Engineer: The target is Segregation and condensation protein B from Erysipelothrix.

Target sequence: MTDFAIIEGILFAFGEEGVDKEQLMLALGIDDEAFNNKIQDYKISLMDSNRGLELVEFGSVYKLITKKELHETISDMLEFNKNRQLSQAALETLAIIAYKQPITRLEIEEIRGVNSDMMCRRLEALDLIQECGRADSVGRPILYEVTNSFMDVFKLTSLKELPEIKIEMLEENNELFK

Starting minibinder: SDEIELLYMAAVWLENQQGARKALKEGKSLAEIKKDLDNLLRYVEKNYNPPVVEYARRKLERLWREIKIEFRRAQ

Structure prediction before any mutation:
Amino acid sequence: MTDFAIIEGILFAFGEEGVDKEQLMLALGIDDEAFNNKIQDYKISLMDSNRGLELVEFGSVYKLITKKELHETISDMLEFNKNRQLSQAALETLAIIAYKQPITRLEIEEIRGVNSDMMCRRLEALDLIQECGRADSVGRPILYEVTNSFMDVFKLTSLKELPEIKIEMLEENNELFK
Amino acid sequence: SDEIELLYMAAVWLENQQGARKALKEGKSLAEIKKDLDNLLRYVEKNYNPPVVEYARRKLERLWREIKIEFRRAQ
């Protein structure tokens, strides 16, 4: 793994908090002069218009932030989640995952009755679901779960805050579908 | 709050869709299934706000059309 990949991975993992210069030097096993050259080369590598992140230094702390060009797009995405209802298909897919996770795409398709490949890709791109492992069944298919971004959108601190699907609603009509 | 209620109603809807299709497979009449779908909608109308009611109405109307088609094919 290259030094740039190591720097990027560490800074991503620590996010808003960032990482102190001395901690990065220790992780890379290099001295001050080598670090200063390496971090400057990394910063320049991010200035390419094909990169969405930039390196900032605040005191002795380094962190990654999004480039200014993305701020309106990100703001629009955040407003979308606050000011608009999710599509019915997205809502149904999220409901299945939130209530039945960990769950495979084929299990989601079985419940919804339609192919869910595009919906799962879209929800992953919005950071509302993520891969969380593989099932023990044949082919070891990918398992999905909801994310912290999902929790933020629905104002949850735990999935246990979701209402249980209660048989009482159905049993008040005792003969529903019987 | 509306977001959580819609999420919950989607889960309830998916459960009741399965129940209605099972009832059809088990030989229930169209009239019996329609009565149960109408009762469910009436419950939702009584207990939920308009956005949730509108979601449920749309889904139940679509399900009813599908059930009628499936019934005719089984004849």
């Amino acid at each position: 793994m290259t030094d740039f990949a190591i720097i990027e991975g560490i800074l991503f993992a620590f996010g808003e908090e960032g990482v102190d210069k001395e901690q990065l030097m220790l992780a890379l096993g290099i001295d001050d002069e080598a670090f200063n050259n390496k971090i400057q080369d990394y910063k320049i590598s991010l200035m390419d218009s094909n990169r969405g992140l930039e390196l900032v230094e605040f005191g002795s702390v380094y962190k990654l932030i999004t480039k200014k060009e993305l701020h309106e797009t990100i703001s629009d995405m955040l407003e979308f989640n606050k000011n608009r209802q999710l599509s019915q298909a997205a809502l149904e897919t999220l409901a299945i995952i939130a209530y039945k996770q960990p769950i495979t795409r084929l299990e989601i398709e079985e419940i919804r009755g339609v192919n869910s490949d595009m919906m799962c890709r879209r929800l992953e791109a919005l950071d509302l679901i993520q891969e969380c492992g593989r099932a023990d069944s044949v082919g070891r298919p990918i398992l999905y779960e909801v994310t912290n971004s999902f929790m933020d959108v629905f104002k949850l601190t735990s999935l246990k805050e979701l209402p249980e699907i209660k048989i009482e609603m159905l049993e008040e009509n005792n003969e529903l579908f019987k | 709050s509306d977001e959580i209620e819609l999420l919950y109603m989607a889960a309830v809807w998916l459960e009741n869709q399965q129940g209605a299709r099972k009832a059809l497979k088990e030989g229930k009449s169209l009239a019996e299934i329609k009565k149960d779908l109408d009762n469910l909608l009436r419950y939702v109308e009584k207990n939920y706000n308009p956005p949730v009611v509108e979601y449920a109405r749309r889904k139940l109307e679509r399900l009813w059309r599908e059930i009628k088609i499936e019934f005719r094919r089984a004849q």

Analyst: Every structure and effect here is computed, and none has been confirmed by experiment.

Engineer: The first trial swaps Leu37→Phe in the binder's second helix. What happens?

Analyst: It is predicted to be harmless but no help, so the starting sequence remains the working design. Leu37 rests against target Phe177, whereas the larger ring finds no steady partner. Binder Ala20 and Ala23 also lose Phe177, while binder Gln17 gains a hydrogen bond to target Ile111's backbone, perhaps compensating.

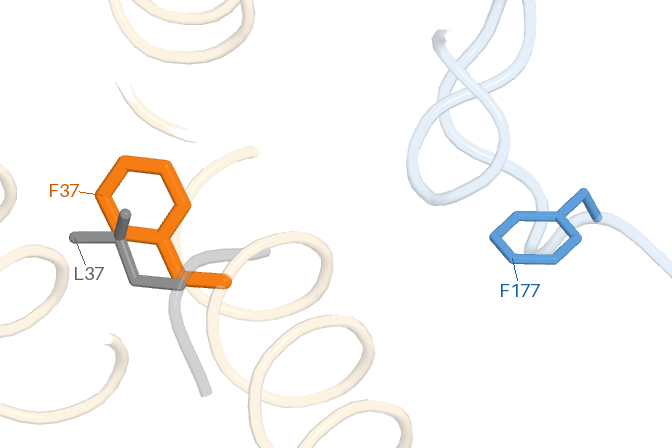
Leu37→Phe near target Phe177, with the old side chain gray, the new one orange and target residues blue. The close-ups each come from a single predicted structure, whose polar contacts are dashed; the text goes by what most predictions agree on, which may be fewer bonds.

Engineer: What about Glu32→Lys with Lys35→Arg, in the same helix?

Analyst: The pair is computed to be favorable and enters the working design. Neither old residue has a steady target contact, nor does Arg35, but Lys32 grazes target Glu175, Phe177 and Lys178. Reversing the charge near Glu175 may help, though neither swap is tested alone. Binder Leu14 also gains target Ile111.

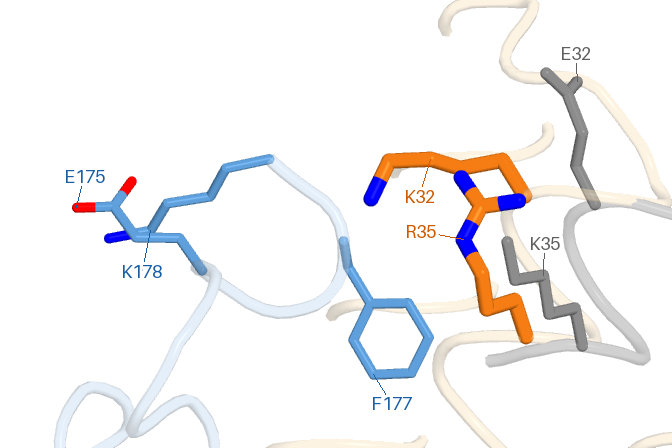
Glu32→Lys and Lys35→Arg, with target Glu175, Phe177 and Lys178.

Engineer: And Ala11→Asn, Lys28→Arg and Lys32→Tyr?

Analyst: The predicted effect is strongly negative, with no reliable placement of the binder. Ala11, in the first helix, sits against target Tyr99 and Ile165, where a larger, polar side chain may fit poorly. The lysines it replaces at 28 and 32 lie by the target's tail, and any of these swaps could be responsible.

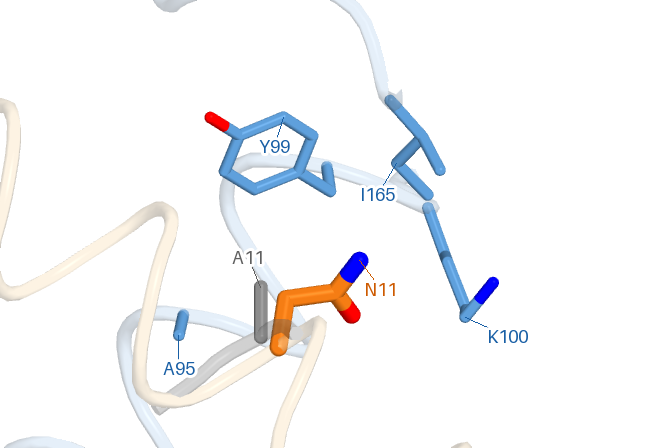
Ala11→Asn among target Ala95, Tyr99 and Ile165.

Engineer: How do Tyr8→Asp and Ala11→Pro fare?

Analyst: They are predicted to be very harmful, leaving the docking uncertain. Aspartate removes a ring that lies on target Pro163 and Ile165, while proline tends to disrupt a helix. Either could explain it.

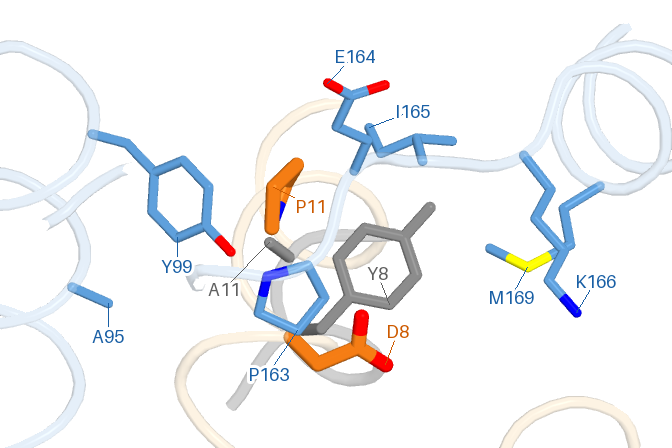
Tyr8→Asp and Ala11→Pro, with target Tyr99, Pro163 and Ile165.

Engineer: Next come Tyr8→Phe, Asn16→Thr and Lys59→Arg.

Analyst: The predicted effect is neutral, and the working design stands. Phe8 still covers target Pro163 and Ile165, suggesting the hydroxyl is dispensable. Thr16 keeps target Phe177. In the third helix, Arg59 preserves the salt bridge to target Glu92 and also touches target Gln88.

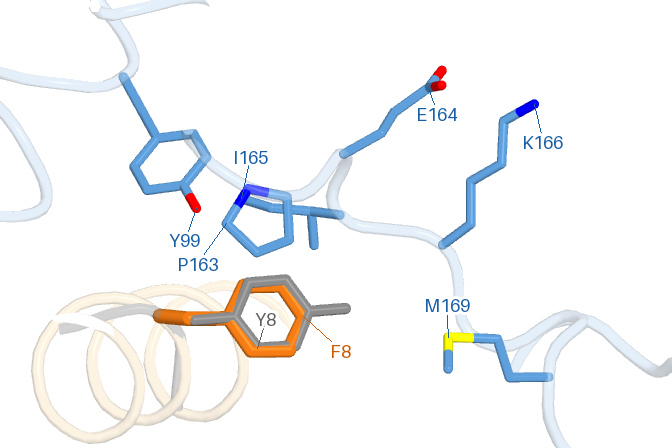
Tyr8→Phe beside target Pro163 and Ile165.

Engineer: What does Leu7→Lys do alone?

Analyst: It is computed to be highly unfavorable, and no convincing complex emerges. Leu7 reaches from the first helix into a hydrophobic pocket of target Leu91, Leu94, Ala95, Phe150 and Phe154. Burying a charge there is probably costly.

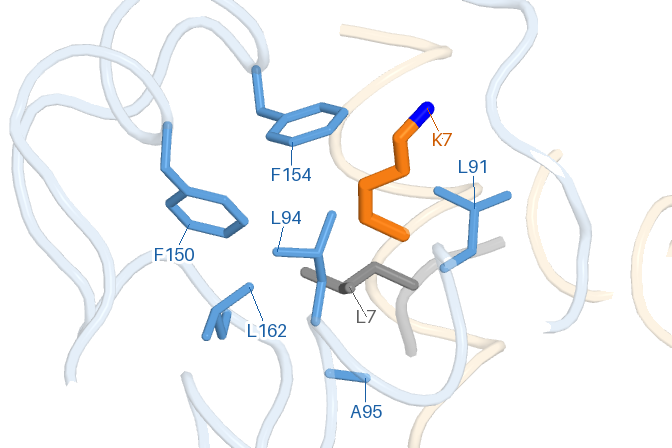
Leu7→Lys among target Leu91, Leu94, Ala95, Phe150 and Phe154.

Engineer: Suppose we combine Tyr8→Asp, Asn16→Ile and Asp36→Val.

Analyst: That is predicted to be harmful, and the binder's position becomes doubtful. Besides losing the ring at 8, it replaces Asn16, which touches target Phe177, and Asp36, which meets target Leu176 and hydrogen-bonds to Phe177's backbone. Valine's side chain cannot make such a bond, but the causes are inseparable.

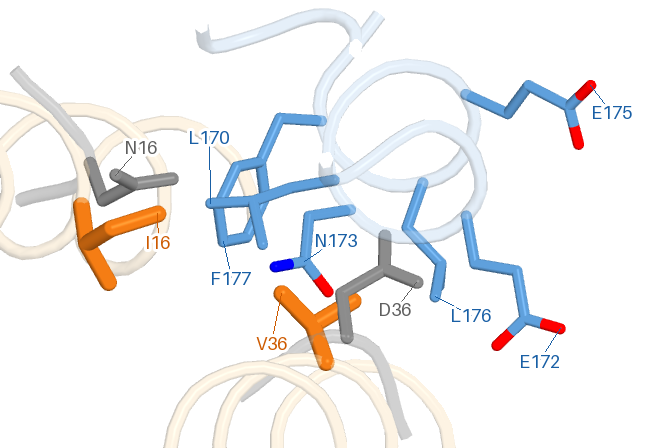
Asp36→Val and Asn16→Ile near target Leu176 and Phe177.

Engineer: And Asn16→Pro, Ala20→Pro and Tyr43→Phe?

Analyst: The predicted effect is sharply negative, without a trustworthy arrangement. Binder Asn16 and Ala20 both contact target Phe177, and prolines there could distort the first helix. That seems likelier than trouble from trimming the hydroxyl off Tyr43, which lies against target Met169.

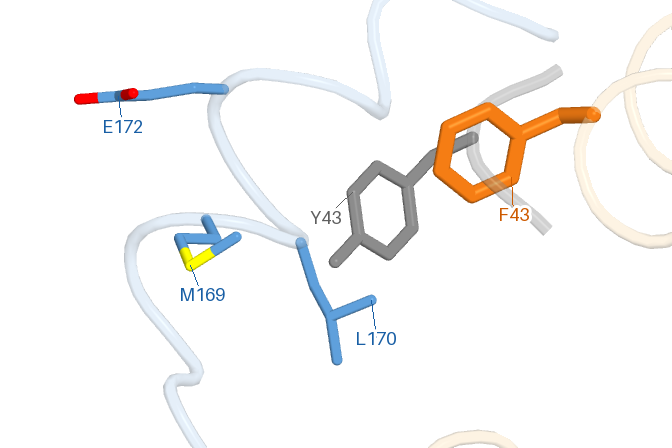
Tyr43→Phe near target Met169 and Leu170.

Engineer: What about just Leu6→Ile?

Analyst: It is computed to be unfavorable, and the model cannot place the binder with confidence. Leu6 only brushes target Leu91, so contacts explain little. Isoleucine branches closer to the backbone, which may suit this helix less well.

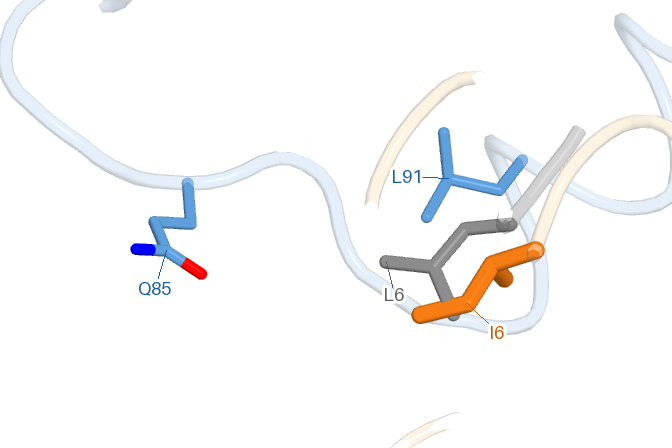
Leu6→Ile near target Gln85 and Leu91.

Engineer: And Ala10→Thr?

Analyst: This swap is predicted to be harmful, with no dependable binding geometry. Ala10 sits against target Leu91 and Glu92, where there may be too little room for a branched side chain.

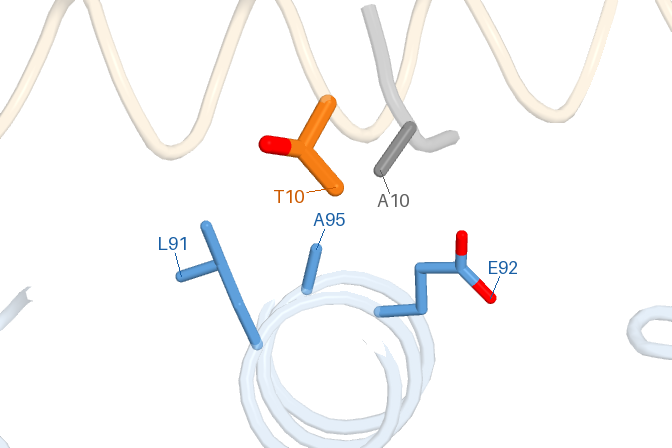
Ala10→Thr facing target Leu91, Glu92 and Ala95.

Engineer: The next trial has Leu7→Ala, Gln17→Tyr and Ala23→Gln.

Analyst: Together they are computed to be very unfavorable, leaving the complex unresolved. Alanine would leave Leu7's pocket largely empty, a plausible cause. However, binder Gln17 skims target Ile111 and binder Ala23 touches target Phe177, so enlarging those could matter too.

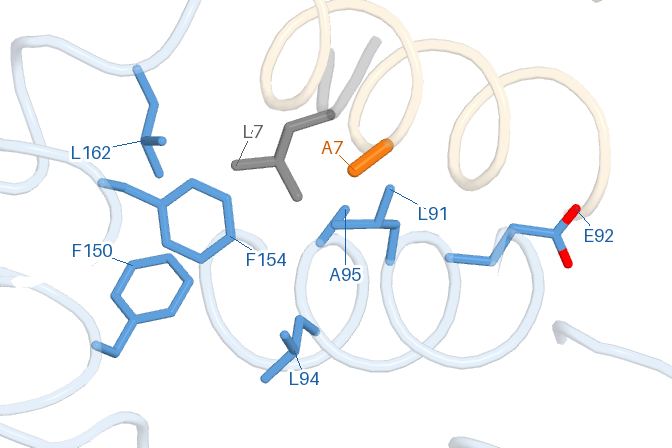
Leu7→Ala with target Leu94, Ala95, Phe150 and Phe154.

Engineer: How about Leu7→Trp with Asp36→Met?

Analyst: The predicted effect is heavily negative, and no credible docking appears. Tryptophan may overfill the pocket, while methionine gives up Asp36's polar side chain beside target Phe177. Neither swap is isolated.

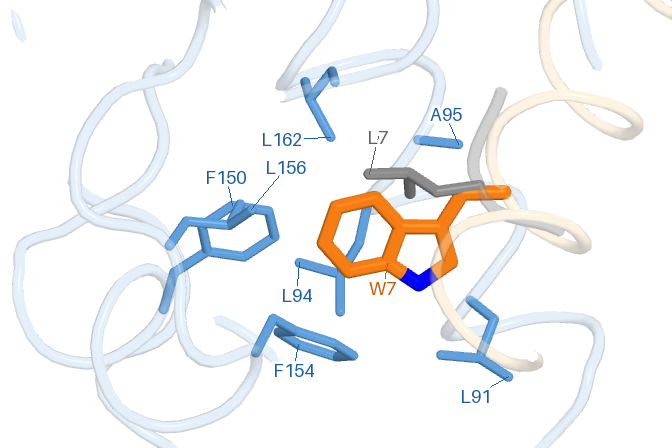
Leu7→Trp with target Leu94, Phe150 and Phe154.

Engineer: Now Tyr8→His, Leu14→Phe and Arg42→Ile.

Analyst: These are predicted to be helpful, and all join the working design. His8 keeps target Pro163 and trades Ile165 for a hydrogen bond to target Glu164's backbone. Phe14 retains target Glu92, Ile96 and Ile111 and extends to Arg112. Position 42 has no steady contact either way. Elsewhere, binder Val12 gains target Ile165 and Ile167, and target Leu91 passes from binder Ala10 to Leu6. The new bond and broader ring may both contribute.

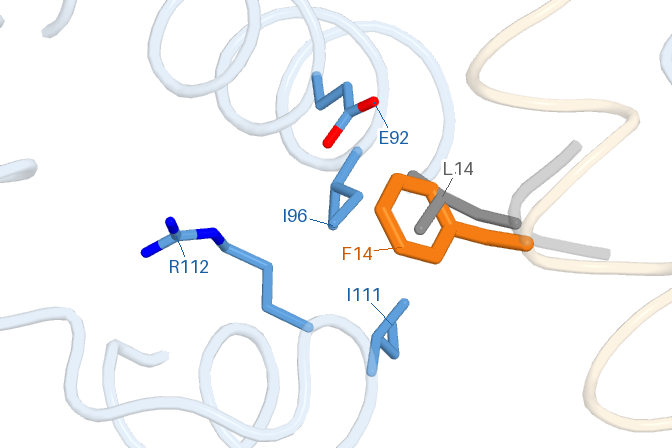
Leu14→Phe with target Glu92, Ile96, Ile111 and Arg112.

Engineer: What does Ile4→Leu do?

Analyst: Its predicted effect is positive, so it is carried forward. Both side chains lean on target Leu156, so the contacts do not explain the gain. Leucine's greater preference for helices might.

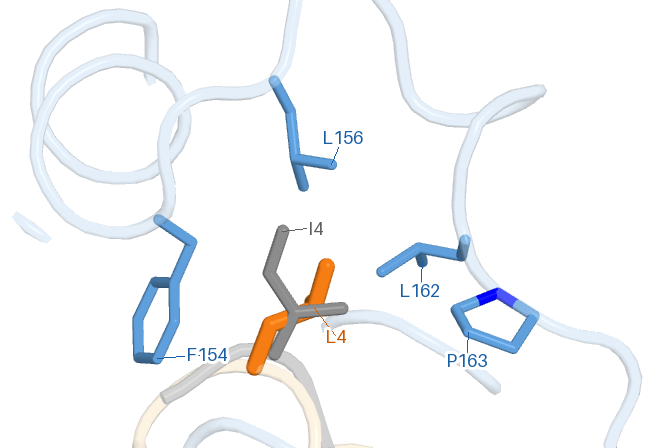
Ile4→Leu near target Phe154, Leu156 and Pro163.

Engineer: And Trp13→Tyr, Asn16→Thr and Lys28→Met?

Analyst: The set is computed to be favorable and updates the working design. Position 13 has no steady target contact before or after, and Thr16 only grazes target Leu176 and Phe177. In the binder's loop, Met28 settles against target Glu175, where lysine merely brushed Phe177 and Lys178. Binder Ala20 moves from target Phe177 to Leu176, and binder Asp36 loses its bond to Phe177 but gains one, through its backbone, to target Asn174. The target's tail may sit better, though no single swap earns the credit.

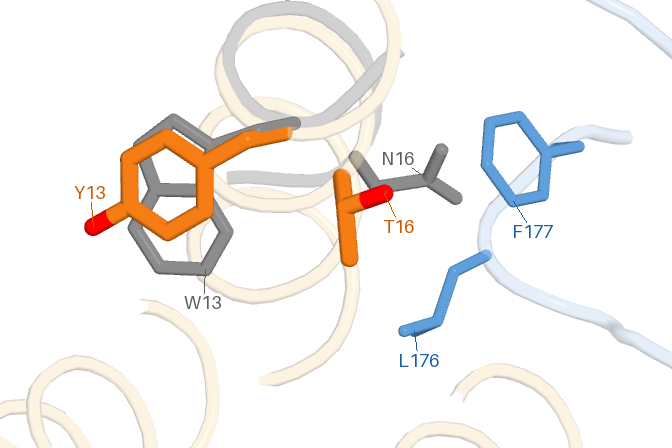
Asn16→Thr and Trp13→Tyr, with target Leu176 and Phe177.

Engineer: What about Phe14→Leu, Gln17→Met and Tyr43→Leu?

Analyst: They are predicted to be harmful and are not kept. Each position retains its target partners: Glu92, Ile96 and Ile111 for 14, a light touch on Ile111 for 17, and Ile167, Met169 and Leu170 for 43. Leucines may cover those surfaces less fully than rings. Despite some new packing elsewhere, binder Arg58 also loses its hydrogen bond to target Gln88, and binder Tyr55 its packing on Glu92.

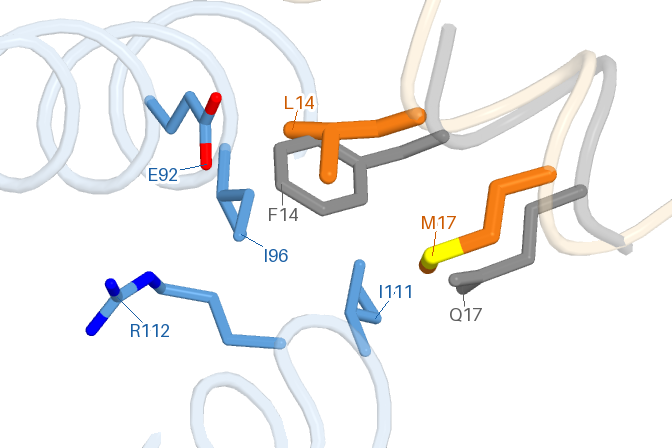
Phe14→Leu and Gln17→Met, with target Glu92, Ile96 and Ile111.

Engineer: And Leu7→Val?

Analyst: The predicted effect is negative, so leucine stays. Valine keeps target Ala95 and Phe154 and gains Leu91, but loses Leu94 and Phe150. The binder shifts, and its Leu4 leaves target Leu156. Valine is probably too short to fill the pocket.

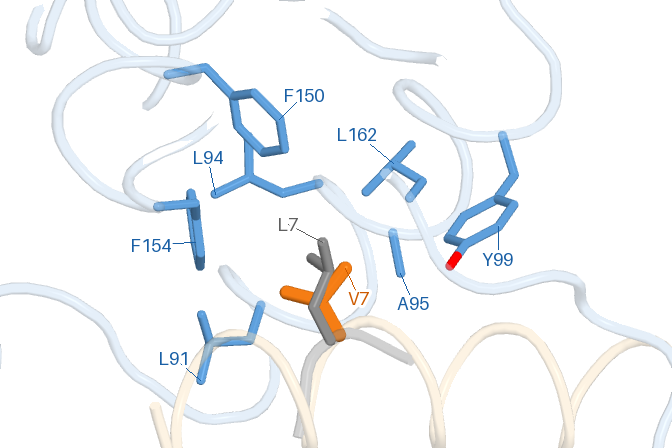
Leu7→Val among target Leu91, Leu94, Ala95, Phe150 and Phe154.

Engineer: Which design is best overall?

Analyst: The one carrying Ile4→Leu, Tyr8→His, Trp13→Tyr, Leu14→Phe, Asn16→Thr, Lys28→Met, Glu32→Lys, Lys35→Arg and Arg42→Ile. It is predicted to be far better than the start, with a confidently modelled interface.

Final sequence: SDELELLHMAAVYFETQQGARKALKEGMSLAKIKRDLDNLLIYVEKNYNPPVVEYARRKLERLWREIKIEFRRAQ

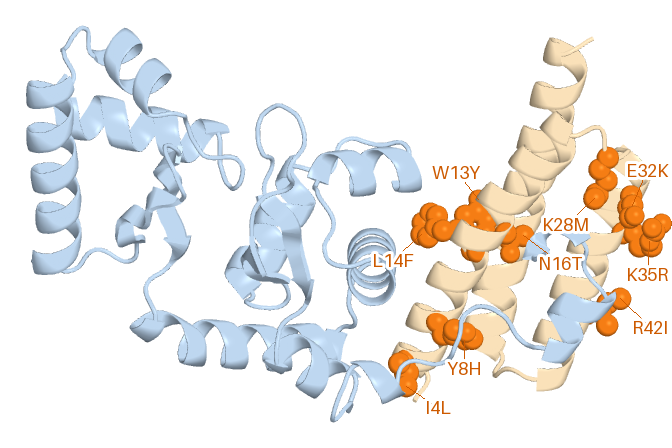
The final complex, with the target pale blue, the binder pale orange and side chains changed from the start as orange spheres.

Engineer: So what does this target want from a binder?

Analyst: The predictions favor a first helix anchored by Leu7 in the pocket of target Leu94, Ala95, Phe150 and Phe154, with leucines at 4 and 6 and small alanines at 10 and 11. They also favor a ring at 8 against target Pro163 and phenylalanine at 14 over target Ile96 and Ile111, though that evidence comes from combined swaps.

Around this core, binder Tyr43 covers target Ile167, Met169 and Leu170, while binder Met28, Lys32 and Asp36 hold the target's tail. Polar partners complete the modelled interface: binder Glu15 with target Lys100, binder Arg58 with target Gln88, and binder Tyr55 and Lys59 with target Glu92.

The predictions argue against lysine or valine at 7, and against branching near the backbone at 4, 6 and 10. Less certainly, they also disfavor alanine or tryptophan at 7, aspartate at 8 and prolines within the first helix.